Student: The target is tail tubular protein A from Gammaproteobacteria, or possibly one domain of it, and the binder is a 65-residue minibinder.

Target sequence: MSNIKVVDVIERVNTIVVDTTKTRWPYEELLTWYNDAVLAVVNRRPDASIKNIDFTITPNKSKQTLPVDGLRWMDVVSNVLTGKPIRKTKRLQLDDQVPNWHKKPGSEVASYVFDERDPKTIYIYPQPTTAVDLNIFYTVAPSPVTITDFESDNTTLSIDDSYLNAIVDFMLYRAYSKDADYAANAQRASQHYQVFQAELGDKSGIDTAFNPRNGRDSNAPTA

Starting binder: MNEETFEKSAAAAEKQAKKYGVDFEKLLGGLRKMRDGELVEDFFASLSKEEFQALMDAFQEVADQ

Computed backbone of the complex, before any changes:
Amino acid sequence: MSNIKVVDVIERVNTIVVDTTKTRWPYEELLTWYNDAVLAVVNRRPDASIKNIDFTITPNKSKQTLPVDGLRWMDVVSNVLTGKPIRKTKRLQLDDQVPNWHKKPGSEVASYVFDERDPKTIYIYPQPTTAVDLNIFYTVAPSPVTITDFESDNTTLSIDDSYLNAIVDFMLYRAYSKDADYAANAQRASQHYQVFQAELGDKSGIDTAFNPRNGRDSNAPTA
Amino acid sequence: MNEETFEKSAAAAEKQAKKYGVDFEKLLGGLRKMRDGELVEDFFASLSKEEFQALMDAFQEVADQ
Repeated sequence: MSNIKVVDVIERVNTIVVDTTKTRWPYEELLTWYNDAVLAVVNRRPDASIKNIDFTITPNKSKQTLPVDGLRWMDVVSNVLTGKPIRKTKRLQLDDQVPNWHKKPGSEVASYVFDERDPKTIYIYPQPTTAVDLNIFYTVAPSPVTITDFESDNTTLSIDDSYLNAIVDFMLYRAYSKDADYAANAQRASQHYQVFQAELGDKSGIDTAFNPRNGRDSNAPTA
Repeated sequence: MNEETFEKSAAAAEKQAKKYGVDFEKLLGGLRKMRDGELVEDFFASLSKEEFQALMDAFQEVADQ
């Protein structure tokens, strides 16, 4: 849960820019840069914007598609009603063990197949004949924050507080870029974008966990 | 970025690109984007460590005037 208000980040950034350039930007523009920063973070770190929900499957269908706000399936945990866990399985393993598995009906889901080439889609096995719920994790496109009263708004950060510095660096990059008639500001913009990249680019352990070729597929037990 | 700052930065960048052994035309392309008000995120993402440092030294040289 975030404890940091968006308006406080906006004011912090504007204070820094005023101190260094004597330019004060409109709050609406700073809010735009905040929303762009969140999107830039999520594009590099999809795990920054994850939902855990009970997802209602489409009955009699192996193919299941994320909600409209979804970017990528991350995990299918369990059947909600029974608590029975669902295993990620390689497609070729199911092809070999259950030749017509795409068409096999059942009462609940035992496994799913995910292909990173189509990140919004999974294939479940067996396919339930009723609209059962699965507990899932998936990445989402963050909704832009809207603020009408910058003095009293209590909206907190759209992603985890650990990304605060990345958000601030991106916003400073945008502010200094807009005022780059002075070479010092072009330099500051370039430096802040470099720091933003460095804060997000070195996520080797987490990147490995999100890349199915590296970790999850190799560690998945055989069904 | 105004024309005066662009011209000074391009001149400094040519000098610094030679010093660091990097492609001046790549740095000039980024400076043109800054002059033209284009977003430069892809340009910055493309820079090697040496290219980035050459650009920073170019900006510092102009700022020191």

What is the site like?

Tutor: It is mostly helical. The target presents the aromatic Phe170, Tyr173 and Tyr193, the basic Arg44 and Arg174, a loop carrying Asp181, and a run of alanines, serine and glutamines from Ala183 to Gln197. All structures and binding effects here are computed, not measured. Each variant is built on and compared with the template, the best design so far.

Student: The binder's loop residue Asn2 rests against the target's Asp181 and hydrogen-bonds to it through its backbone. Would Asn2 to Met beat the template?

Tutor: Probably not; it is predicted to fall far short, with no reliable bound arrangement. Methionine keeps the backbone, so the polar side chain may help position this loop beside the aspartate.

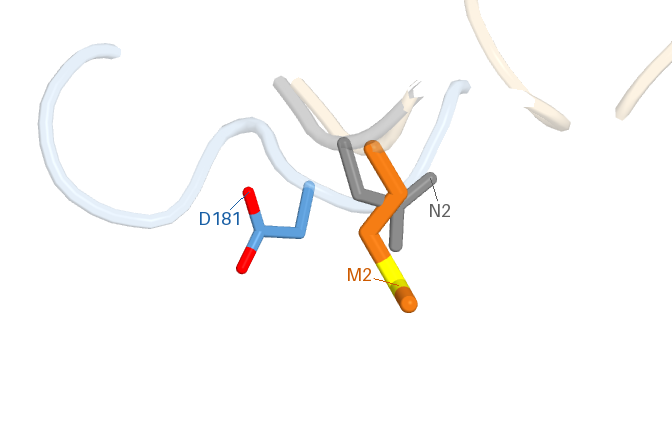
Asn2 to Met near the target's Asp181, with the old side chain gray, the new one orange and target residues blue. The close-ups each come from a single predicted structure, whose polar contacts are dashed; only those that persist from model to model count as bonds in the text.

Student: The binder's Met1 only grazes the target's Ala180, Asp181 and Ala186. What happens with Met1 to Trp?

Tutor: Predicted binding deteriorates sharply, and the binder's placement becomes uncertain. A rigid indole may be too bulky here, though such light contacts hardly explain the loss.

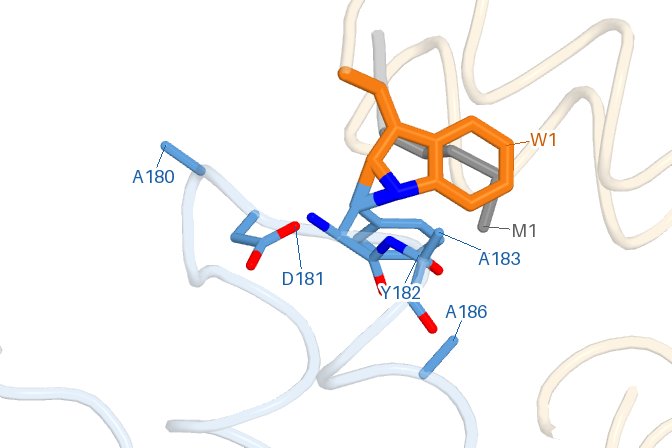
Met1 to Trp beside the target's Ala180, Asp181, Tyr182, Ala183 and Ala186.

Student: In binder helix 2, Met34 brushes the target's Ala186 and Ser190, while Phe52 in helix 4 lies against Ser190, Gln191 and Gln194. Does Met34 to Leu with Phe52 to Val compromise recognition?

Tutor: Yes, predicted recognition is badly compromised, and no trustworthy complex emerges. Valine may be too short to cover the ring's patch, but either mutation could be responsible.

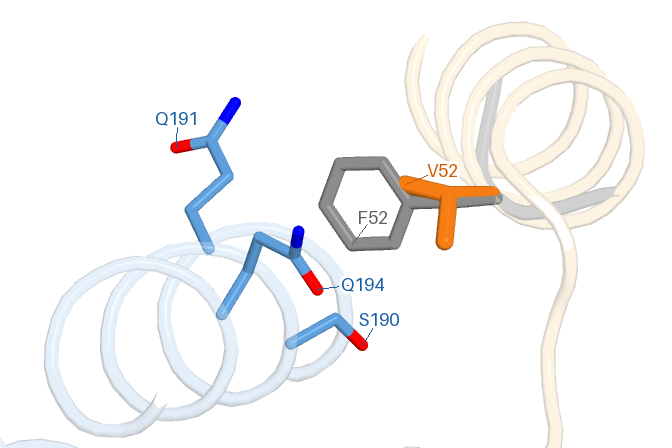
Phe52 to Val, overlaid on the template's pose, with the target's Ser190, Gln191 and Gln194.

Student: Ser9, in binder helix 1, just reaches the target's Ala183. Could Ser9 to Gln boost predicted binding?

Tutor: No, it is predicted to reduce binding greatly, leaving the docking unresolved. There may be room only for a small residue, although the contacts don't establish that.

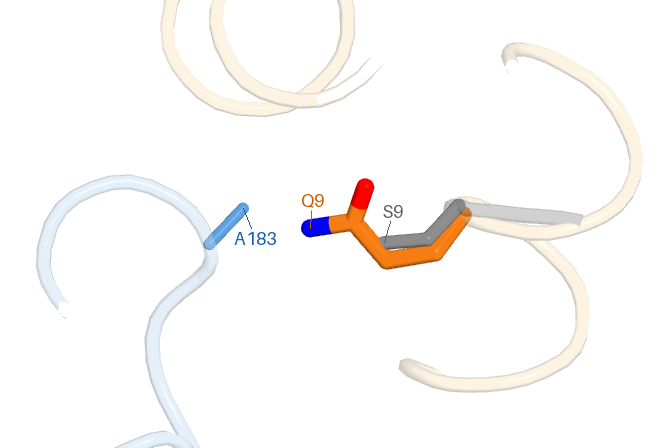
Ser9 to Gln, overlaid on the template's pose, near the target's Ala183.

Student: Glu41, in binder helix 3, nestles against the target's Phe170, Tyr173 and Tyr193, hydrogen-bonds to Tyr173 and forms a salt bridge with Arg174. Does Glu41 to Phe disrupt association?

Tutor: Yes, modelled association is severely disrupted, with no dependable placement. The aromatic surroundings might seem to invite a ring, but phenylalanine can replace neither the hydrogen bond nor the charge pairing, which probably accounts for the loss.

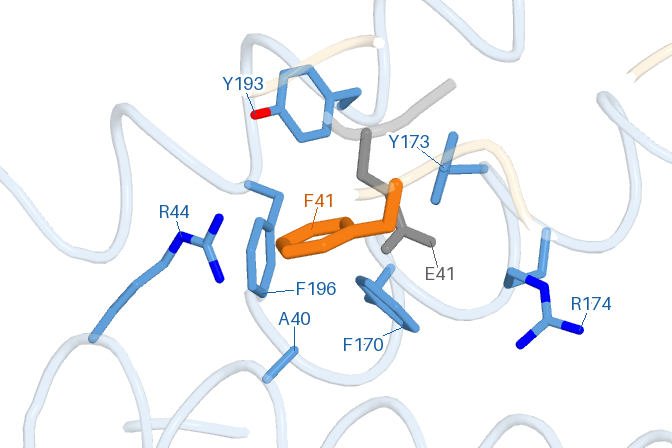
Glu41 to Phe among the target's Phe170, Tyr173, Arg174 and Tyr193.

Student: The binder's Phe44, also in helix 3, presses against the target's Tyr173, Ser190 and Tyr193, and Leu55 in helix 4 skims Ser190. How does Phe44 to Val with Leu55 to Val affect affinity?

Tutor: Predicted affinity decreases steeply, and the complex is poorly defined. Both side chains shrink, and valine is less comfortable in helices, so the interface or the binder's own fold could suffer.

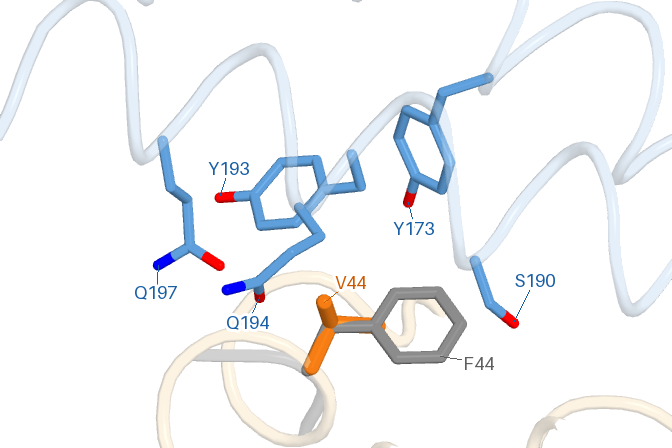
Phe44 to Val, overlaid on the template's pose, with the target's Tyr173, Ser190 and Tyr193.

Student: Suppose the binder carries Ser9 to Tyr, near the target's Ala183, and Glu41 to Ile, where the glutamate engages Tyr173 and Arg174. Would that outdo the template?

Tutor: Probably not; it is expected to trail far behind, without a credible binding position. Crowding at position 9 and losing the carboxylate at 41 are both plausible causes.

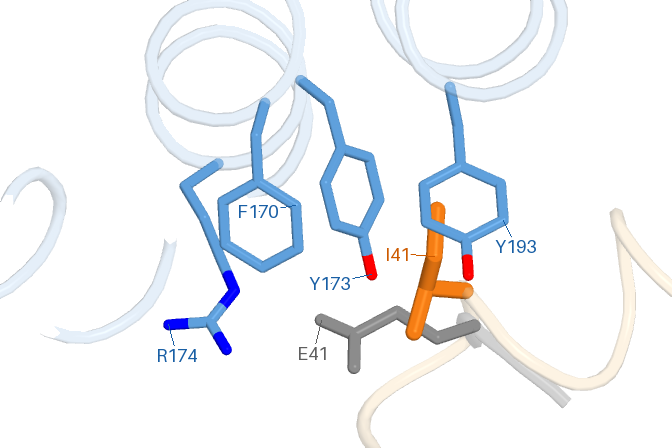
Glu41 to Ile, overlaid on the template's pose, with the target's Phe170, Tyr173, Arg174 and Tyr193.

Student: Gln60, in binder helix 4, hydrogen-bonds to the target's Gln187. What does Gln60 to His do?

Tutor: Modelled binding deteriorates a great deal, and the docking is unreliable. Histidine can form hydrogen bonds too, but its ring may lack the reach and geometry of glutamine's flexible amide.

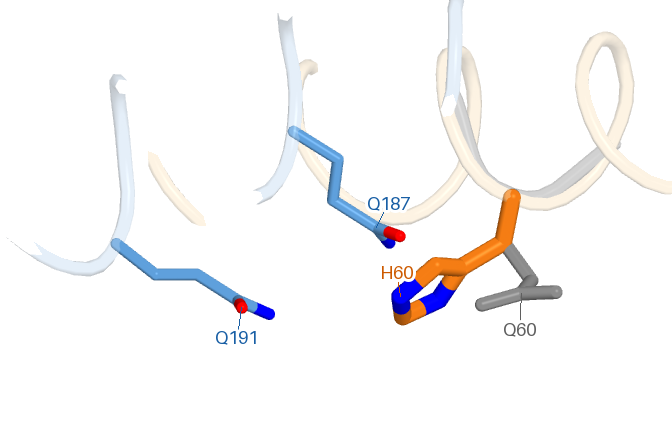
Gln60 to His, overlaid on the template's pose, near the target's Gln187 and Gln191.

Student: Back to the binder's Glu41, between the target's aromatic rings and Arg174. Does Glu41 to Met compromise recognition?

Tutor: Yes, heavily in the prediction, which settles on no clear arrangement. Methionine is similarly long and flexible, so this points to the carboxylate as the important feature.

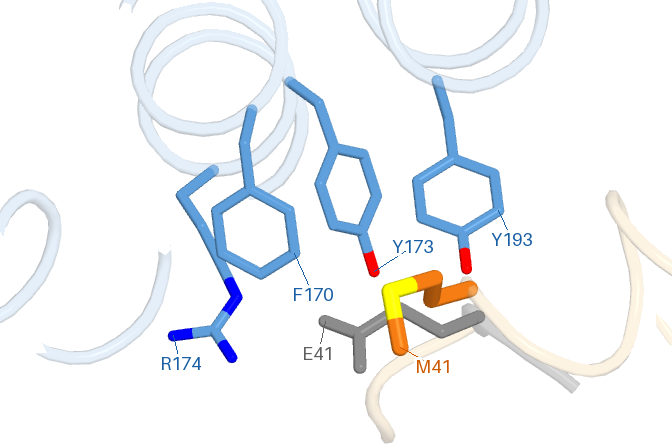
Glu41 to Met, overlaid on the template's pose, with the target's Phe170, Tyr173, Arg174 and Tyr193.

Student: Ala45, in binder helix 3, lightly touches the target's Tyr193 and Gln197. Could Ala45 to Gly strengthen predicted binding?

Tutor: Yes, it is expected to, and this variant becomes the template. Glycine stays at the fringe of the same residues, while the binder's Met34 now settles against the target's Ala186. A small shift in seating may help, but the local contacts don't explain the gain.

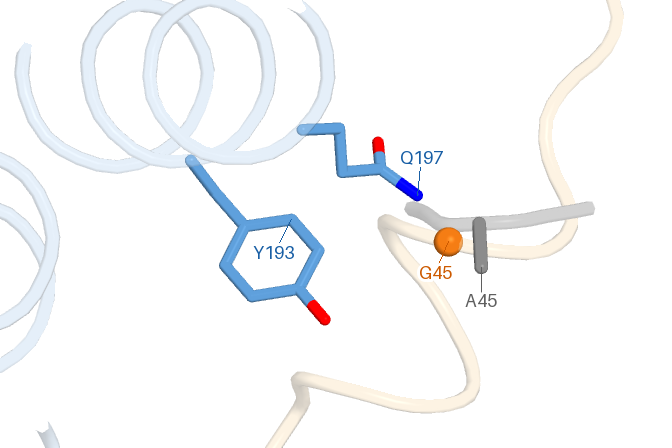
Ala45 to Gly beside the target's Tyr193 and Gln197.

Student: With Gly45 in place, consider the binder's Gln60 and its hydrogen bond to the target's Gln187. Does Gln60 to Leu disrupt association?

Tutor: Yes, computed association is strongly disrupted, and the binder's position is in doubt. Leucine's side chain cannot hydrogen-bond. Together with histidine, this suggests that Gln187 favors a well-placed amide partner.

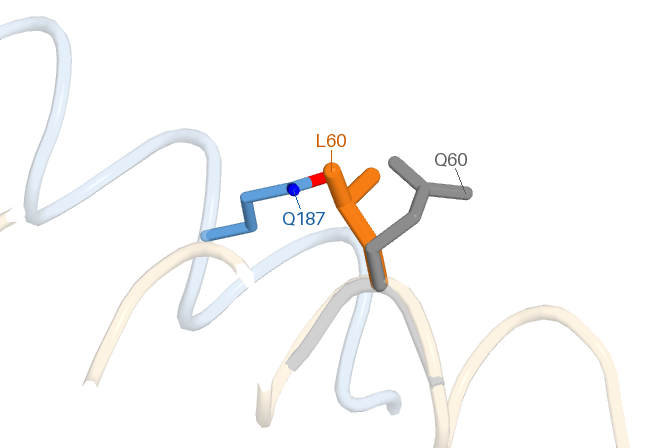
Gln60 to Leu, overlaid on the template's pose, near the target's Gln187.

Student: The binder's Met34 now leans on the target's Ala186, and Phe52 covers Ser190 and Gln194. What is the effect of Met34 to Ala with Phe52 to Leu?

Tutor: Predicted affinity decreases markedly, with no convincing complex. Both mutations remove hydrophobic bulk, possibly weakening the packing. These positions again change together, so their effects can't be separated.

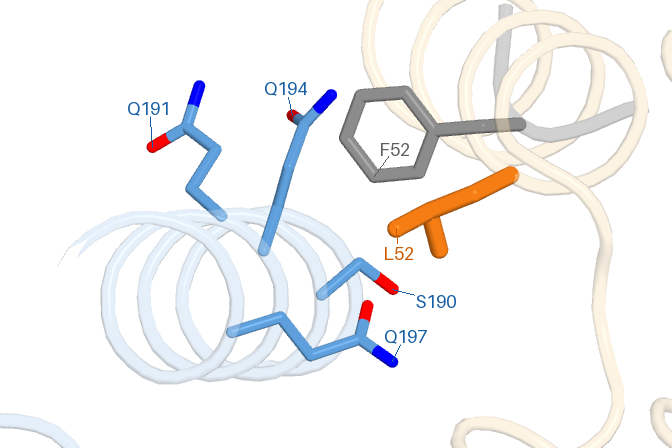
Phe52 to Leu with the target's Ser190, Gln191, Gln194 and Gln197.

Student: The binder's loop residue Val40 sits against the target's Tyr173, and Gly45 is at the edge of Tyr193 and Gln197. Would Val40 to Leu with Gly45 to Asp beat the template?

Tutor: Yes, it is predicted to, and both mutations enter the template. Leu40 keeps the Tyr173 contact and adds a backbone hydrogen bond to it. Asp45 forms a salt bridge with the target's Arg44, hydrogen-bonds to Tyr193 and Gln197, and rests against Tyr193. The binder's Met34 loses its packing with Ala186. A carboxylate seems well suited to this basic, polar corner, though neither mutation can be credited alone.

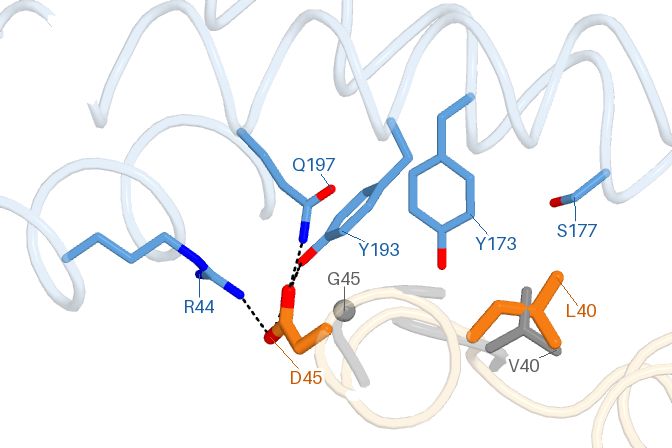
Val40 to Leu and Gly45 to Asp with the target's Arg44, Tyr173, Tyr193 and Gln197.

Student: Met56, in binder helix 4, contacts the target's Ser190 and makes a backbone hydrogen bond to Gln187. What happens with Met56 to Leu?

Tutor: Computed binding stays about level, so the template keeps methionine. Leucine preserves both interactions and also reaches Gln191. The binder's Gln60 gains packing against Gln187, while its Met1 loses packing against Ala180. A similar-sized hydrophobic residue apparently does the same job.

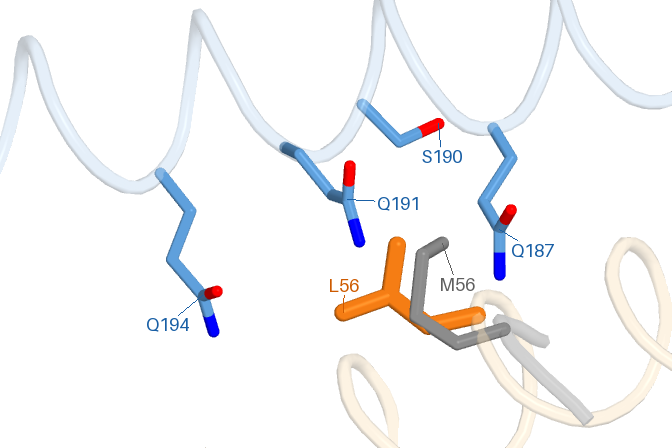
Met56 to Leu with the target's Gln187, Ser190, Gln191 and Gln194.

Student: The binder's Glu41 still bonds to the target's Tyr173 and Arg174, and Phe59 in helix 4 lies over Ala183, Ala186 and Gln187. Does Glu41 to Val with Phe59 to Pro compromise recognition?

Tutor: Yes, recognition is expected to suffer greatly, and no firm placement is found. Valine removes the carboxylate, while proline removes the ring and may kink the helix. Either could be enough.

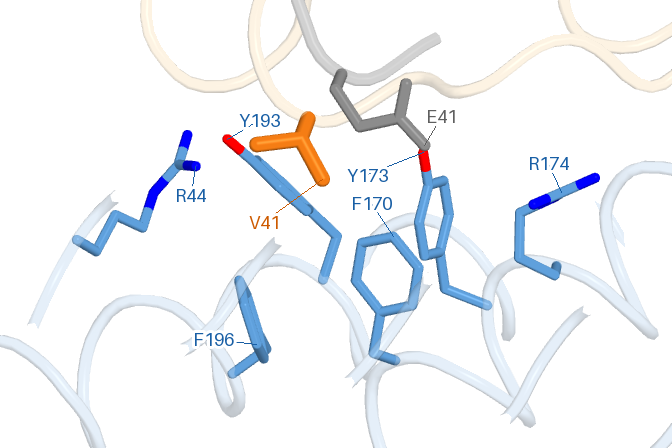
Glu41 to Val near the target's Phe170, Tyr173, Arg174 and Tyr193.

Student: The binder's Asn2 and Leu40 lie against the target's Asp181 and Tyr173 respectively, each with a backbone hydrogen bond. Could Asn2 to Lys with Leu40 to Arg boost predicted binding?

Tutor: No, the pair is expected to reduce binding. Lys2 still touches Asp181, but loses the hydrogen bond and forms no salt bridge despite the opposite charges. Arg40 only brushes Tyr173, and the binder's Leu39 loses its packing against the target's Arg174. Both loops may sit less snugly, with each mutation's share unknown.

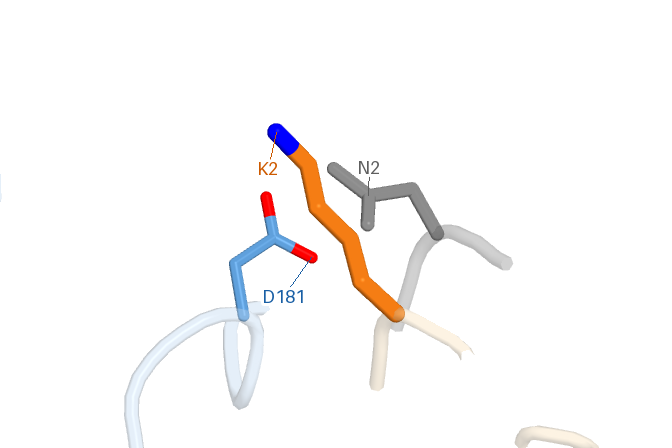
Asn2 to Lys beside the target's Asp181.

Student: The binder's Leu40 and Glu41 both grip the target's Tyr173, with Glu41 also meeting Phe170, Arg174 and Tyr193. Does Leu40 to Pro with Glu41 to Val disrupt association?

Tutor: Yes, predicted association is greatly weakened. Pro40 only grazes Tyr173 and loses the backbone hydrogen bond, perhaps because proline constrains the loop and has no amide hydrogen. Val41 still touches Tyr173 and Tyr193, but the hydrogen bond, salt bridge and Phe170 contact are gone. The binder's Met1 also loses its packing against Ala180. Nonpolar contact alone seems insufficient here.

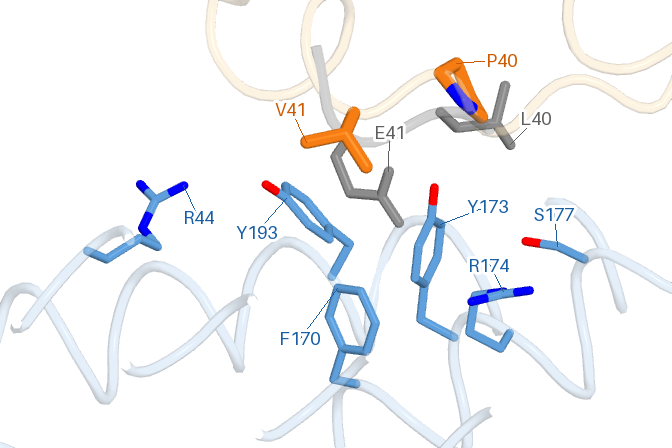
Leu40 to Pro and Glu41 to Val with the target's Phe170, Tyr173, Arg174 and Tyr193.

Student: Take the binder's Phe59, spread over the target's Ala183, Ala186 and Gln187. How does Phe59 to Arg affect affinity?

Tutor: Computed affinity decreases substantially, with no well-defined complex. The alanines offer a nonpolar surface that probably suits a flat ring and gives a charged group little compensation for leaving water.

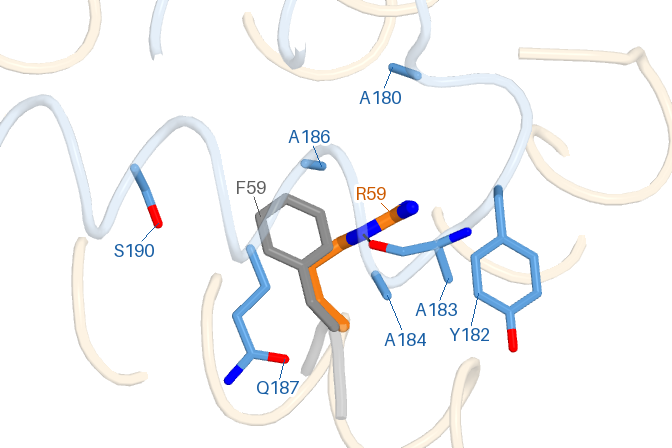
Phe59 to Arg near the target's Ala183, Ala186 and Gln187.

Student: Which design is best overall?

Tutor: The one carrying Val40 to Leu and Ala45 to Asp, the latter reached by way of glycine. It is predicted to bind far better than the starting design, with a confidently modelled interface.

Its sequence: MNEETFEKSAAAAEKQAKKYGVDFEKLLGGLRKMRDGELLEDFFDSLSKEEFQALMDAFQEVADQ

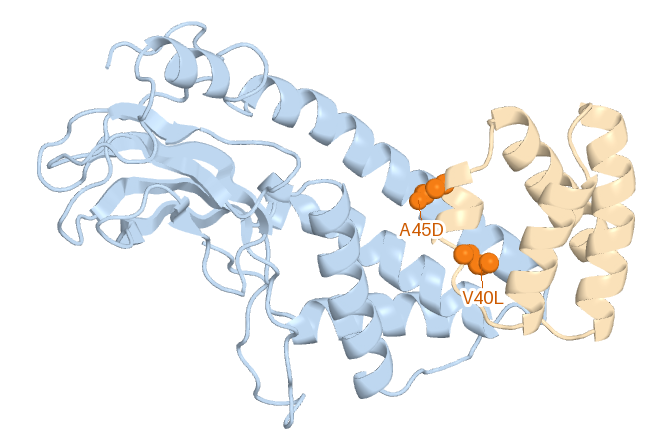
The whole final complex, with the target pale blue, the binder pale orange and side chains that differ from the start as orange spheres.

Student: So what does this target want from a binder?

Tutor: The predictions favor acidic residues where its arginines and tyrosines meet: binder Glu41 for the target's Arg174 and Tyr173, and Asp45 for Arg44, Tyr193 and Gln197. Leu40 accompanies them against Tyr173, though its benefit is seen only together with Asp45. They favor aromatic cover from binder Phe44, Phe52 and Phe59, with only Phe59 tested alone, and amides at binder positions 2 and 60, facing the target's Asp181 and Gln187. Position 56 accepts methionine or leucine.

They disfavor hydrophobic replacements for the binder's Glu41, Asn2 or Gln60, histidine at 60, extra bulk at 1 or 9, and arginine at 59. Variants that shrink the phenylalanines or put proline at 40 or 59 also fare poorly in the models, though always alongside another mutation.